# A nanobody against a Prochlorococcus DUF1651 domain-containing protein

Target sequence: MGGSSACEPEGWLIDPNKHWSLRFHRDQKSWRSDLFVFMDKGRAMPDGSPALLKSRRHLPKRDAVEIWNKLRADGWHRVEPQWGLGLDP

Starting nanobody (both chains numbered sequentially): QVQLQESGGGLVQAGGSLRLSCAASGSTISDIDMGWYRQAPGKEREFVAAIWDIGLTLYADSVKGRFTISRDNAKNTVYLQMNSLKPEDTAVYYCAVISPFTNDPAYWGQGTQVTVSS

Structure prediction before any mutation:
């Protein structure tokens, strides 16, 4: 249990009602002491159409960790990637 | 085009409380990310708090534990409960719609003055 995902939020959460997915991923342009995380809200389209991206938030790592933990406590759970990693708003 | 009207500002002694309201008209805000920002004289506007359509809230470090943002979708209104006010909280407070793909506000209200005396 020592992968990079254990030290900062990275990955995908889906709400308990399966309406939205959130992708947390590091901003690769951020400085080490000022690490930032993108939190993308979206929904995969079951018919194979492009995913619907609703919003992107740019958060300091500390805030992203707090949000990730709160979502997990509220019943959001990890899922496999819901859309392609190159999809940007 | 949504219009935002802030209210509830005023003069309060340090340690006191105020509740700001932001009534929206022209569009519903239930699926929109909303925020409060403030601007002290001679300074740039700064982030205070946000509430997202999924119910999450985020606060600036300077206000955590003292301020609470909330939303009443039936009244199309966002609130900022401000407790344990300090003189450094003195500013014009603005309600804003936050853009979906930036952290920047898309629309602003007119602002309401909060003055905290020592």
């Amino acid at each position: 249990m020592g992968g990079s995902s254990a030290c900062e939020p990275e990955g995908w959460l889906i709400d308990p009602n399966k309406h939205w997915s959130l992708r947390f991923h590091r901003d690769q342009k951020s400085w080490r002491s000022d690490l930032f995380v993108f939190m993308d809200k979206g929904r995969a389209m079951p018919d194979g159409s492009p995913a619907l991206l609703k919003s992107r938030r740019h958060l300091p790592k500390r805030d992203a960790v707090e949000i990730w933990n709160k979502l997990r406590a509220d019943g959001w759970h990890r899922v496999e990637p819901q859309w392609g990693l190159g999809l940007d708003p | 085009q949504v219009q935002l009207q802030e209210s509830g500002g005023g003069l309060v002694q340090a340690g006191g409380s105020l509740r700001l309201s932001c009534a929206a008209s022209g569009s519903t805000i239930s699926d929109i990310d909303m925020g409060w920002y403030r601007q002290a004289p001679g300074k740039e506007r700064e982030f205070v708090a946000a509430i997202w359509d999924i119910g999450l809230t985020l606060y600036a470090d300077s206000v955590k534990g003292r301020f609470t943002i909330s939303r009443d979708n039936a009244k199309n209104t966002v609130y900022l409960q401000m407790n344990s006010l300090k003189p450094e909280d003195t500013a014009v407070y603005y309600c804003a719609v936050i853009s979906p793909f930036t952290n920047d506000p898309a629309y602003w209200g007119q602002g309401t003055q909060v003055t905290v005396s020592s």

All structures and binding changes here are computed predictions, unconfirmed by measurement.

## Mutant 1

The nanobody receives Leu56→Ile in CDR2 and Phe101→Tyr in CDR3. Leu56 rests against the target's helical Ile67, Lys70 and Leu71, and Phe101 against its Leu53, Lys54, Ser55 and Pro89.

With these substitutions, the predicted interaction is severely undermined, and the starting design remains the incumbent. No reliable pose emerges. The added hydroxyl may be awkward to accommodate, but the two effects cannot be separated.

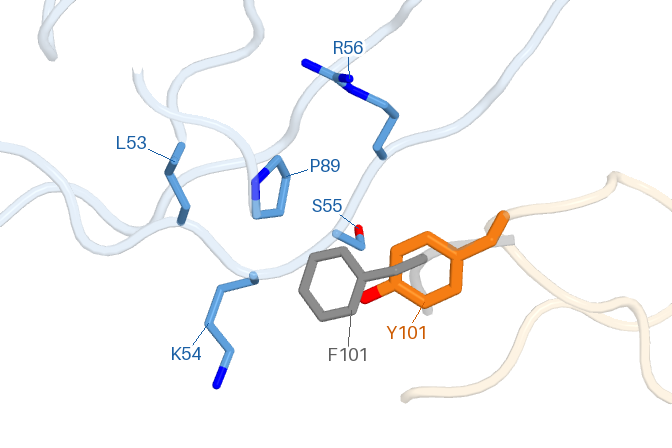
Phe101→Tyr by target Leu53, Lys54 and Ser55, with the old side chain gray, the new one orange and the target blue. Here and below, any dashes link polar atoms that lie close in one sampled model; some don't hold up in repeat predictions, and the text doesn't count them.

## Mutant 2

Ile98→Met and Pro100→Glu both lie in CDR3. Ile98 grazes target Arg57, while Pro100 touches target Ser55 and hydrogen-bonds through its backbone to Arg56 and Arg57.

The pair seems binding-neutral in the prediction and is not retained. Met98 stays peripheral. Glu100 loses the packing but preserves the backbone bonds, which may matter more.

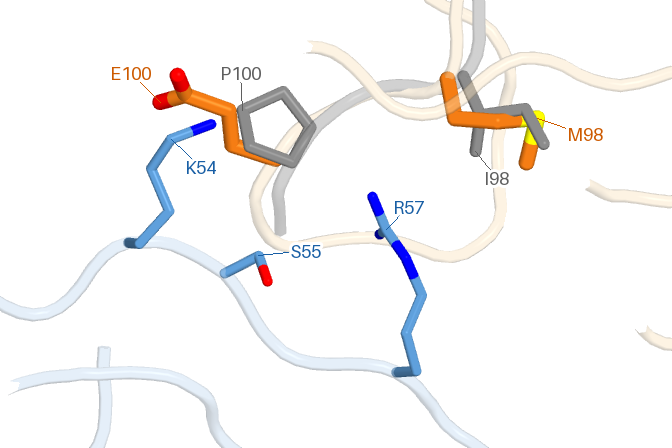
Pro100→Glu and Ile98→Met near target Lys54, Ser55 and Arg57.

## Mutant 3

Leu56→Glu alters the residue lying on the target helix, and Thr102→Ser trims one whose backbone bonds to target Arg57.

This variant is expected to bind far less tightly than the incumbent. Its placement is uncertain, but a carboxylate would plausibly be costly to bury against target Ile67 and Leu71.

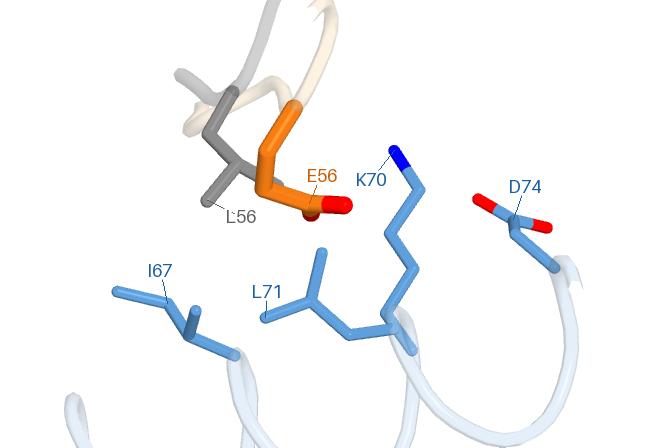
Leu56→Glu near target Ile67, Lys70 and Leu71.

## Mutant 4

Leu56→Ile returns at the helix contact, now with Thr102→Gly at the backbone link to target Arg57.

The variant behaves as an improved binder in the model and becomes the incumbent. Ile56 keeps target Ile67 and Leu71 but leaves Lys70, Gly102 makes no lasting contact, and nanobody Leu58 parts from target Asp63. These losses do not explain the gain, though the result casts suspicion on Tyr101 in mutant 1.

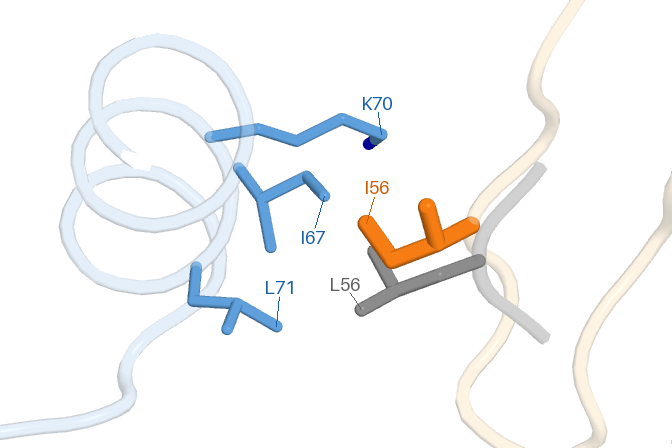
Leu56→Ile beside target Ile67, Lys70 and Leu71.

## Mutant 5

Phe101→Asn replaces the ring covering target Leu53 through Arg56. Asn103→Tyr enlarges a residue that skims target Arg57 and His58.

Together they make predicted binding much weaker. Asn101 disengages, Tyr103 only brushes target Leu59 and Asp63, and backbone bonds from nanobody Ser99 and Pro100 disappear. The ring may have held the loop against the target strand.

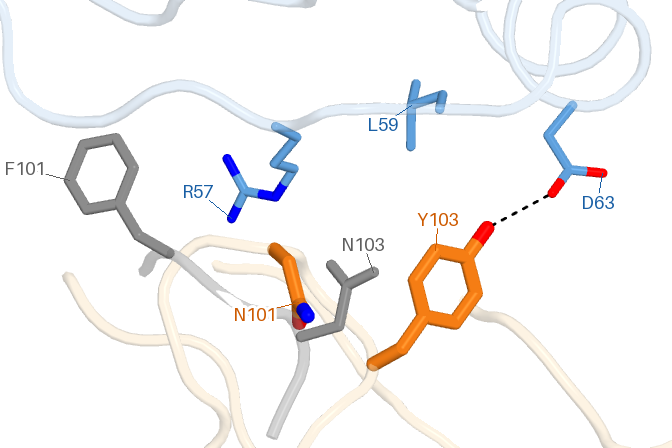
Phe101→Asn and Asn103→Tyr with target Arg57, Leu59 and Asp63, the old binder superimposed on the new pose.

## Mutant 6

Gly55→Val changes a CDR2 residue with no stable target contact, and Ile98→Ser one that just reaches target Arg57.

The prediction is that they may render the nanobody far less potent at binding. No dependable pose results, and the old contacts offer no explanation. Either residue might support its loop's shape, glycine by permitting angles that valine resists.

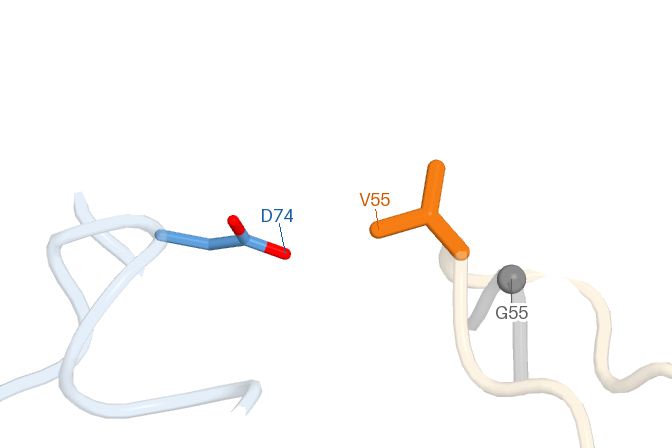
Gly55→Val near target Asp74.

## Mutant 7

Trp52→Ile and Ile56→Trp exchange two CDR2 side chains. Trp52 spans target Met39, Arg57, Leu59 and Ile67, while Ile56 meets Ile67 and Leu71.

Due to the exchange, the modelled interaction is greatly undermined. Ile52 scarcely reaches target Met39, and Trp56 lies along Glu66, Ile67 and Lys70, away from Leu71. The relocated ring apparently cannot make up for the vacated surface.

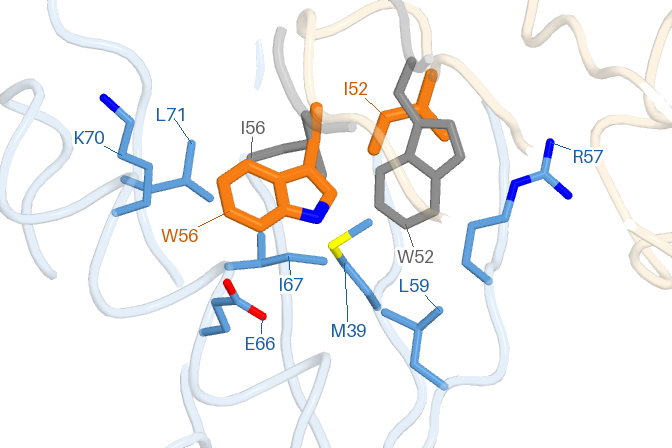
Ile56→Trp and Trp52→Ile among target Met39, Arg57, Ile67 and Lys70.

## Mutant 8

Ile54→Met lengthens a CDR2 residue seated on target Leu22 and Trp76. Asn103→His alters the light contact with target Arg57 and His58.

By prediction, the pair seems to hurt binding. Met54 additionally reaches target Lys41, but His103 holds no contact. Methionine's flexibility or the lost asparagine could be responsible.

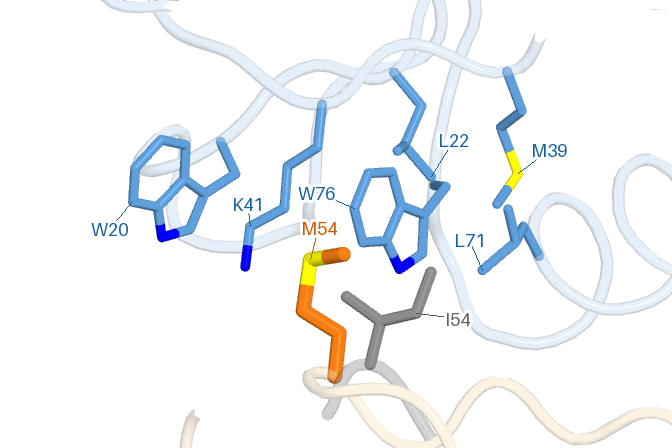
Ile54→Met among target Leu22, Lys41 and Trp76.

## Mutant 9

Trp52→Ile again replaces the broad indole contact, accompanied by Asp53→Tyr, whose original carboxylate pairs with target Lys41.

The computed variant should bind much less tightly than the incumbent. It has no trustworthy pose. Giving up a salt bridge and neighboring packing together probably leaves CDR2 poorly anchored.

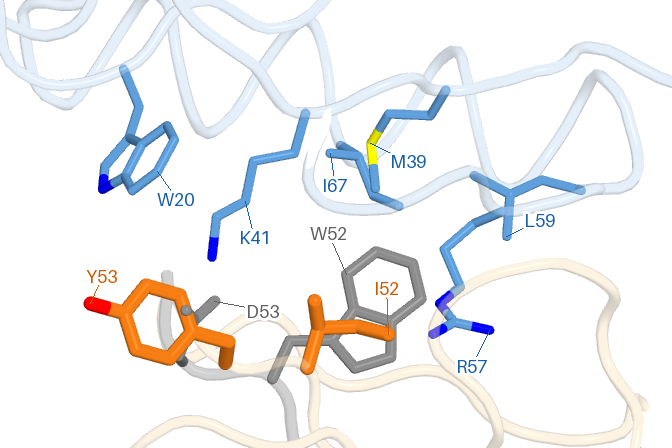
Trp52→Ile and Asp53→Tyr near target Met39, Lys41 and Arg57.

## Mutant 10

Ile56→Leu restores the original residue at target Ile67 and Leu71, while Phe101→Gln replaces the ring over target Leu53 through Arg56.

In the model, this variant behaves as a compromised binder. Leu56 retains only target Leu71, and Gln101 merely grazes Arg56 and Arg57. A new backbone bond from nanobody Gly102 to target Arg56 seems insufficient compensation for the nonpolar packing.

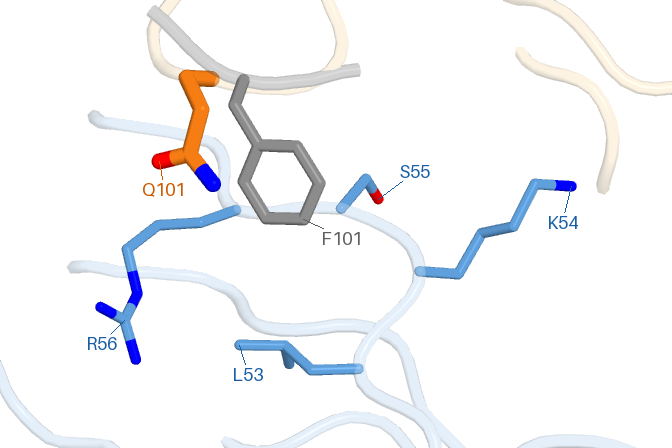
Phe101→Gln beside target Leu53, Lys54, Ser55 and Arg56.

## Mutant 11

Ile54→Pro changes the contact with target Leu22 and Trp76, and Phe101→Asp puts a charge at the ring's site on the target strand.

They make computed binding far weaker. Pro54 trades target Leu22 for Trp20, Asp101 hardly engages Arg56 and Arg57, and nanobody Asp53 loses its salt bridge to target Lys41. Proline may distort CDR2, and nearby arginines apparently do not make aspartate a substitute for the ring.

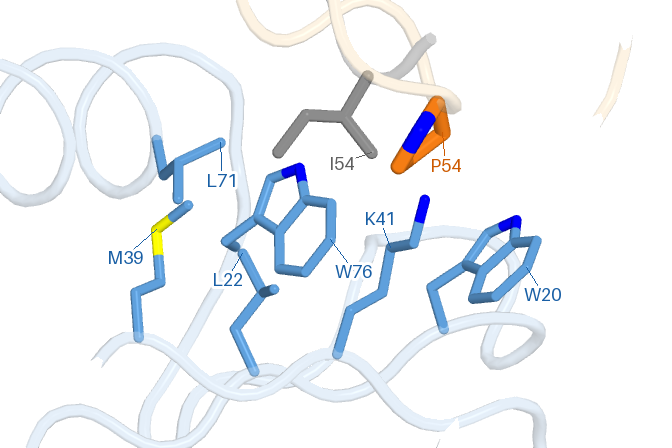
Ile54→Pro among target Trp20, Leu22 and Trp76.

## Mutant 12

Ile98→Glu places an acid where isoleucine skims target Arg57. Phe101→Tyr adds a hydroxyl to the ring covering target Leu53 through Arg56.

These substitutions may leave the nanobody less potent at binding, according to the model. The pose shifts: Glu98 forms no salt bridge, Tyr101 only brushes target Leu53, and nanobody Trp52 moves from target Leu59 and Ile67 to Leu22 and Lys41. Aromatic character alone may not suffice at position 101.

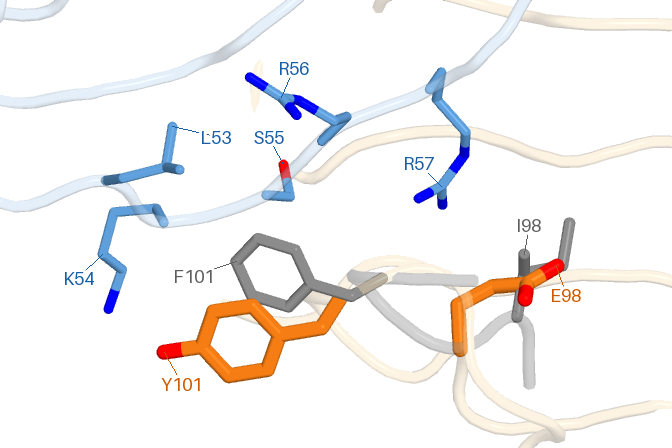
Phe101→Tyr and Ile98→Glu near target Leu53, Ser55 and Arg57.

## Mutant 13

Trp52→Leu shrinks the residue spanning target Met39, Arg57, Leu59 and Ile67. Ile54→Phe enlarges the one on target Leu22 and Trp76.

Due to this pair, the predicted interaction is reinforced, and the mutant becomes the incumbent. Phe54 packs against target Trp20, Leu22, Lys41 and Trp76. Leu52 keeps only Arg57, but nanobody Ile56 shifts from target Leu71 to Met39, and nanobody Leu58 gains target Leu59 and Asp63. The ring probably suits the aromatic patch while neighbors cover the indole's former ground, although neither substitution is tested alone.

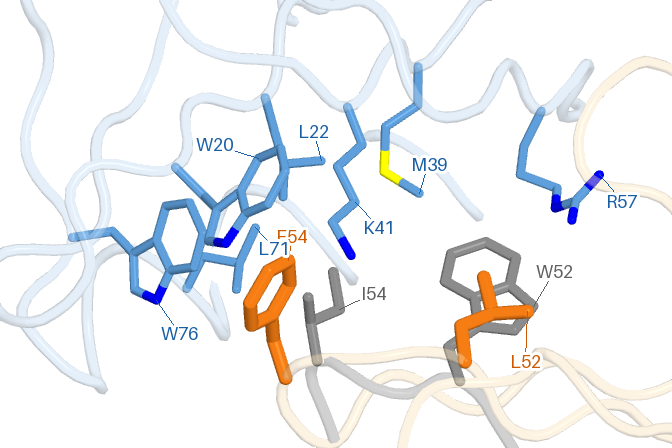
Ile54→Phe and Trp52→Leu among target Trp20, Leu22, Arg57 and Trp76.

## Mutant 14

Ile56→Met changes the residue now on target Met39 and Ile67. Asn103→Glu replaces an amide that now hydrogen-bonds to the backbone of target His58.

The pair seems to hurt predicted binding badly. No credible pose is found. Methionine may fit less snugly, and glutamate cannot donate a hydrogen bond as asparagine can.

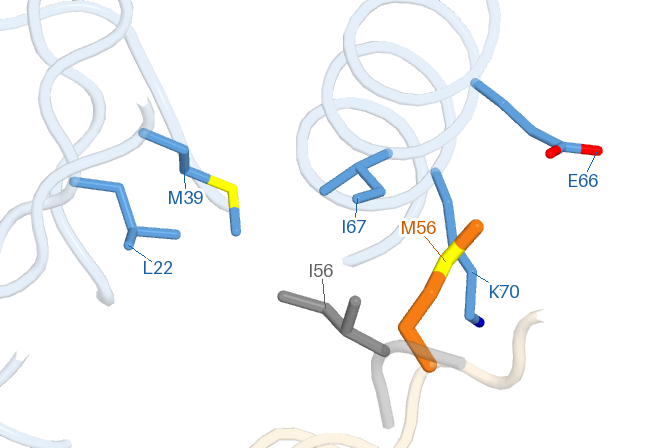
Ile56→Met near target Met39, Ile67 and Lys70.

## Mutant 15

Pro100→Val alters a residue that touches target Ser55 and bonds to the backbone of Arg56. Asn103→Glu again replaces the partner of target His58.

This variant is predicted to bind less tightly than the incumbent. Neither new residue holds a contact, and nanobody Ser99 loses its bond to target Arg57, suggesting that CDR3 slips along the strand.

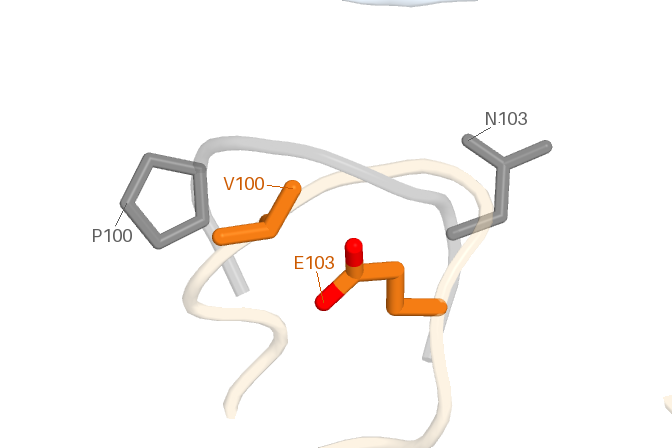
Pro100→Val and Asn103→Glu, with the old binder overlaid on the new pose and no target residue near enough to draw.

## Mutant 16

Phe54→Tyr modifies the ring among target Trp20, Leu22, Lys41 and Trp76. Ser99→Asp changes a residue whose backbone bonds to target Arg57.

The modelled variant behaves as a poorer binder. Asp99 preserves that bond, but Tyr54 loses target Trp20 and Leu22. The hydroxyl may displace the ring, though the added charge could also contribute.

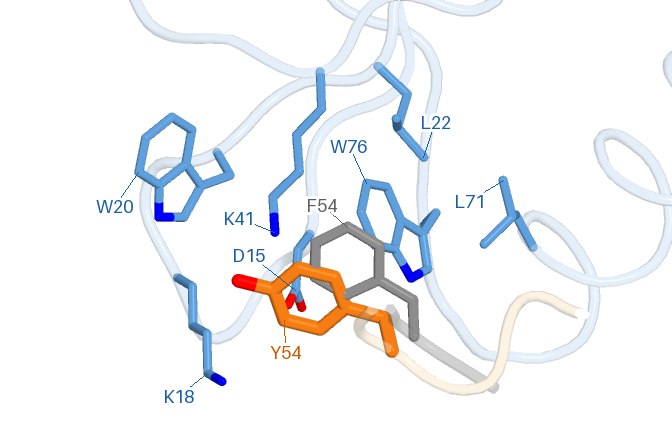
Phe54→Tyr among target Trp20, Leu22, Lys41 and Trp76.

## Mutant 17

Asp33→Tyr in CDR1 replaces a salt-bridge partner of target Arg57, and Asn103→Met replaces the amide bonded to target His58.

The combination makes expected binding weaker. Tyr33 hydrogen-bonds to target Ser55 and packs against it and Arg57, while Met103 just grazes Arg57. The new contacts seem worth less than the polar pairings surrendered.

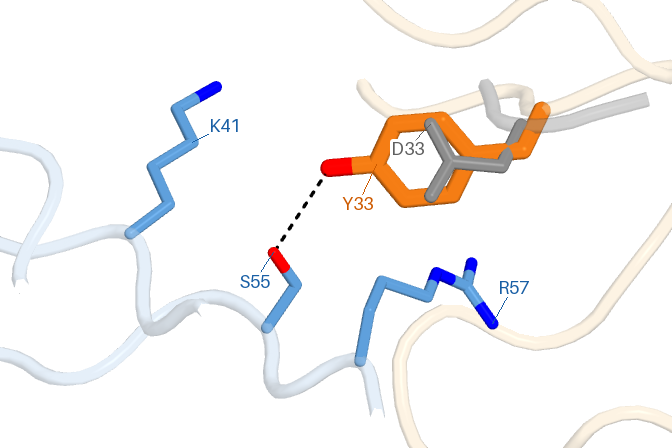
Asp33→Tyr near target Lys41, Ser55 and Arg57.

## Mutant 18

Ile32→Asn changes a CDR1 residue with no persistent target contact. Gly102→Ser changes one whose backbone now bonds to target Arg57.

The model suggests they may render the nanobody more potent at binding, and both are carried forward. Asn32 stays out of contact, Ser102 keeps the bond, and nanobody Pro100 leaves target Ser55. The contacts do not account for the gain; steadier loops are one possibility.

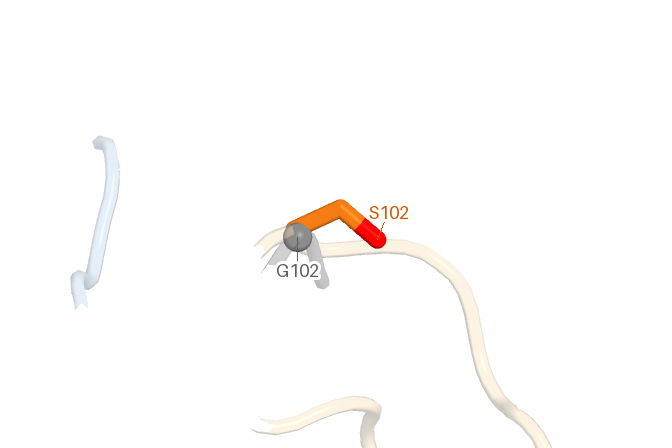
Gly102→Ser, with no target residue close enough to appear.

## Mutant 19

Leu52→Gln alters the residue lying against target Arg57, and Phe101→Ile the ring on target Leu53, Lys54 and Ser55.

With these substitutions, the computed interaction is sharply undermined. No convincing pose remains. Glutamine adds polarity at a packing site, and isoleucine may lack the flat face the strand seems to favor.

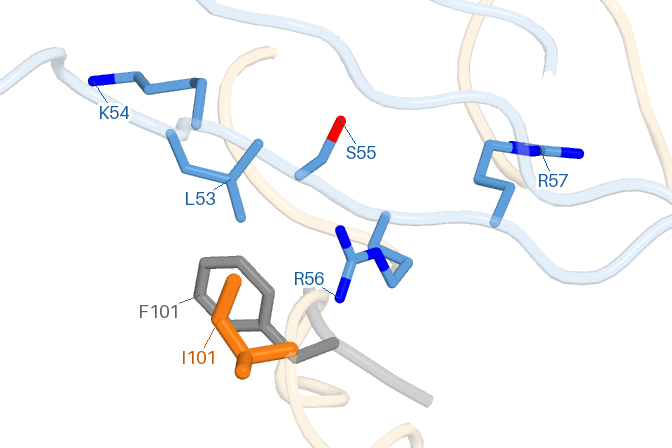
Phe101→Ile near target Leu53, Lys54 and Ser55.

## What the target favors

Mutant 18 is the best design, differing from the start by Ile32→Asn, Trp52→Leu, Ile54→Phe, Leu56→Ile and Thr102→Ser. It is predicted to bind far better than the start, with moderate confidence in the modelled interface.

Final sequence: QVQLQESGGGLVQAGGSLRLSCAASGSTISDNDMGWYRQAPGKEREFVAAILDFGITLYADSVKGRFTISRDNAKNTVYLQMNSLKPEDTAVYYCAVISPFSNDPAYWGQGTQVTVSS

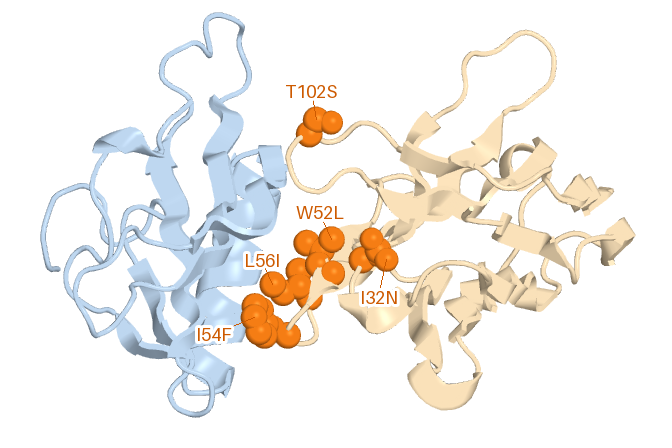
The final complex, with the target pale blue, the nanobody pale orange and side chains that differ from the start as orange spheres.

The predictions favor a nonpolar CDR2 face: Phe54 on the target's Trp20, Leu22 and Trp76 patch, Leu52 against its Arg57, and Ile56 and Leu58 against its helix around Ile67. They also favor keeping the acids Asp33 and Asp53, paired with target Arg57 and Lys41. Framework Asp61 and Lys64, never varied, add salt bridges to the target helix.

In CDR3, the predictions favor backbone bonds from nanobody residues 99, 100 and 102 to target Arg56 and Arg57, a small residue at 102, the Asn103 amide at target His58, and phenylalanine at 101. Every mutant replacing Phe101 or Asn103 fares worse.

Because substitutions come in pairs, individual blame is tentative, but the predictions discourage tyrosine for either phenylalanine, charge or bulk at 56, isoleucine or glutamine at 52, and trading salt bridges for aromatic packing.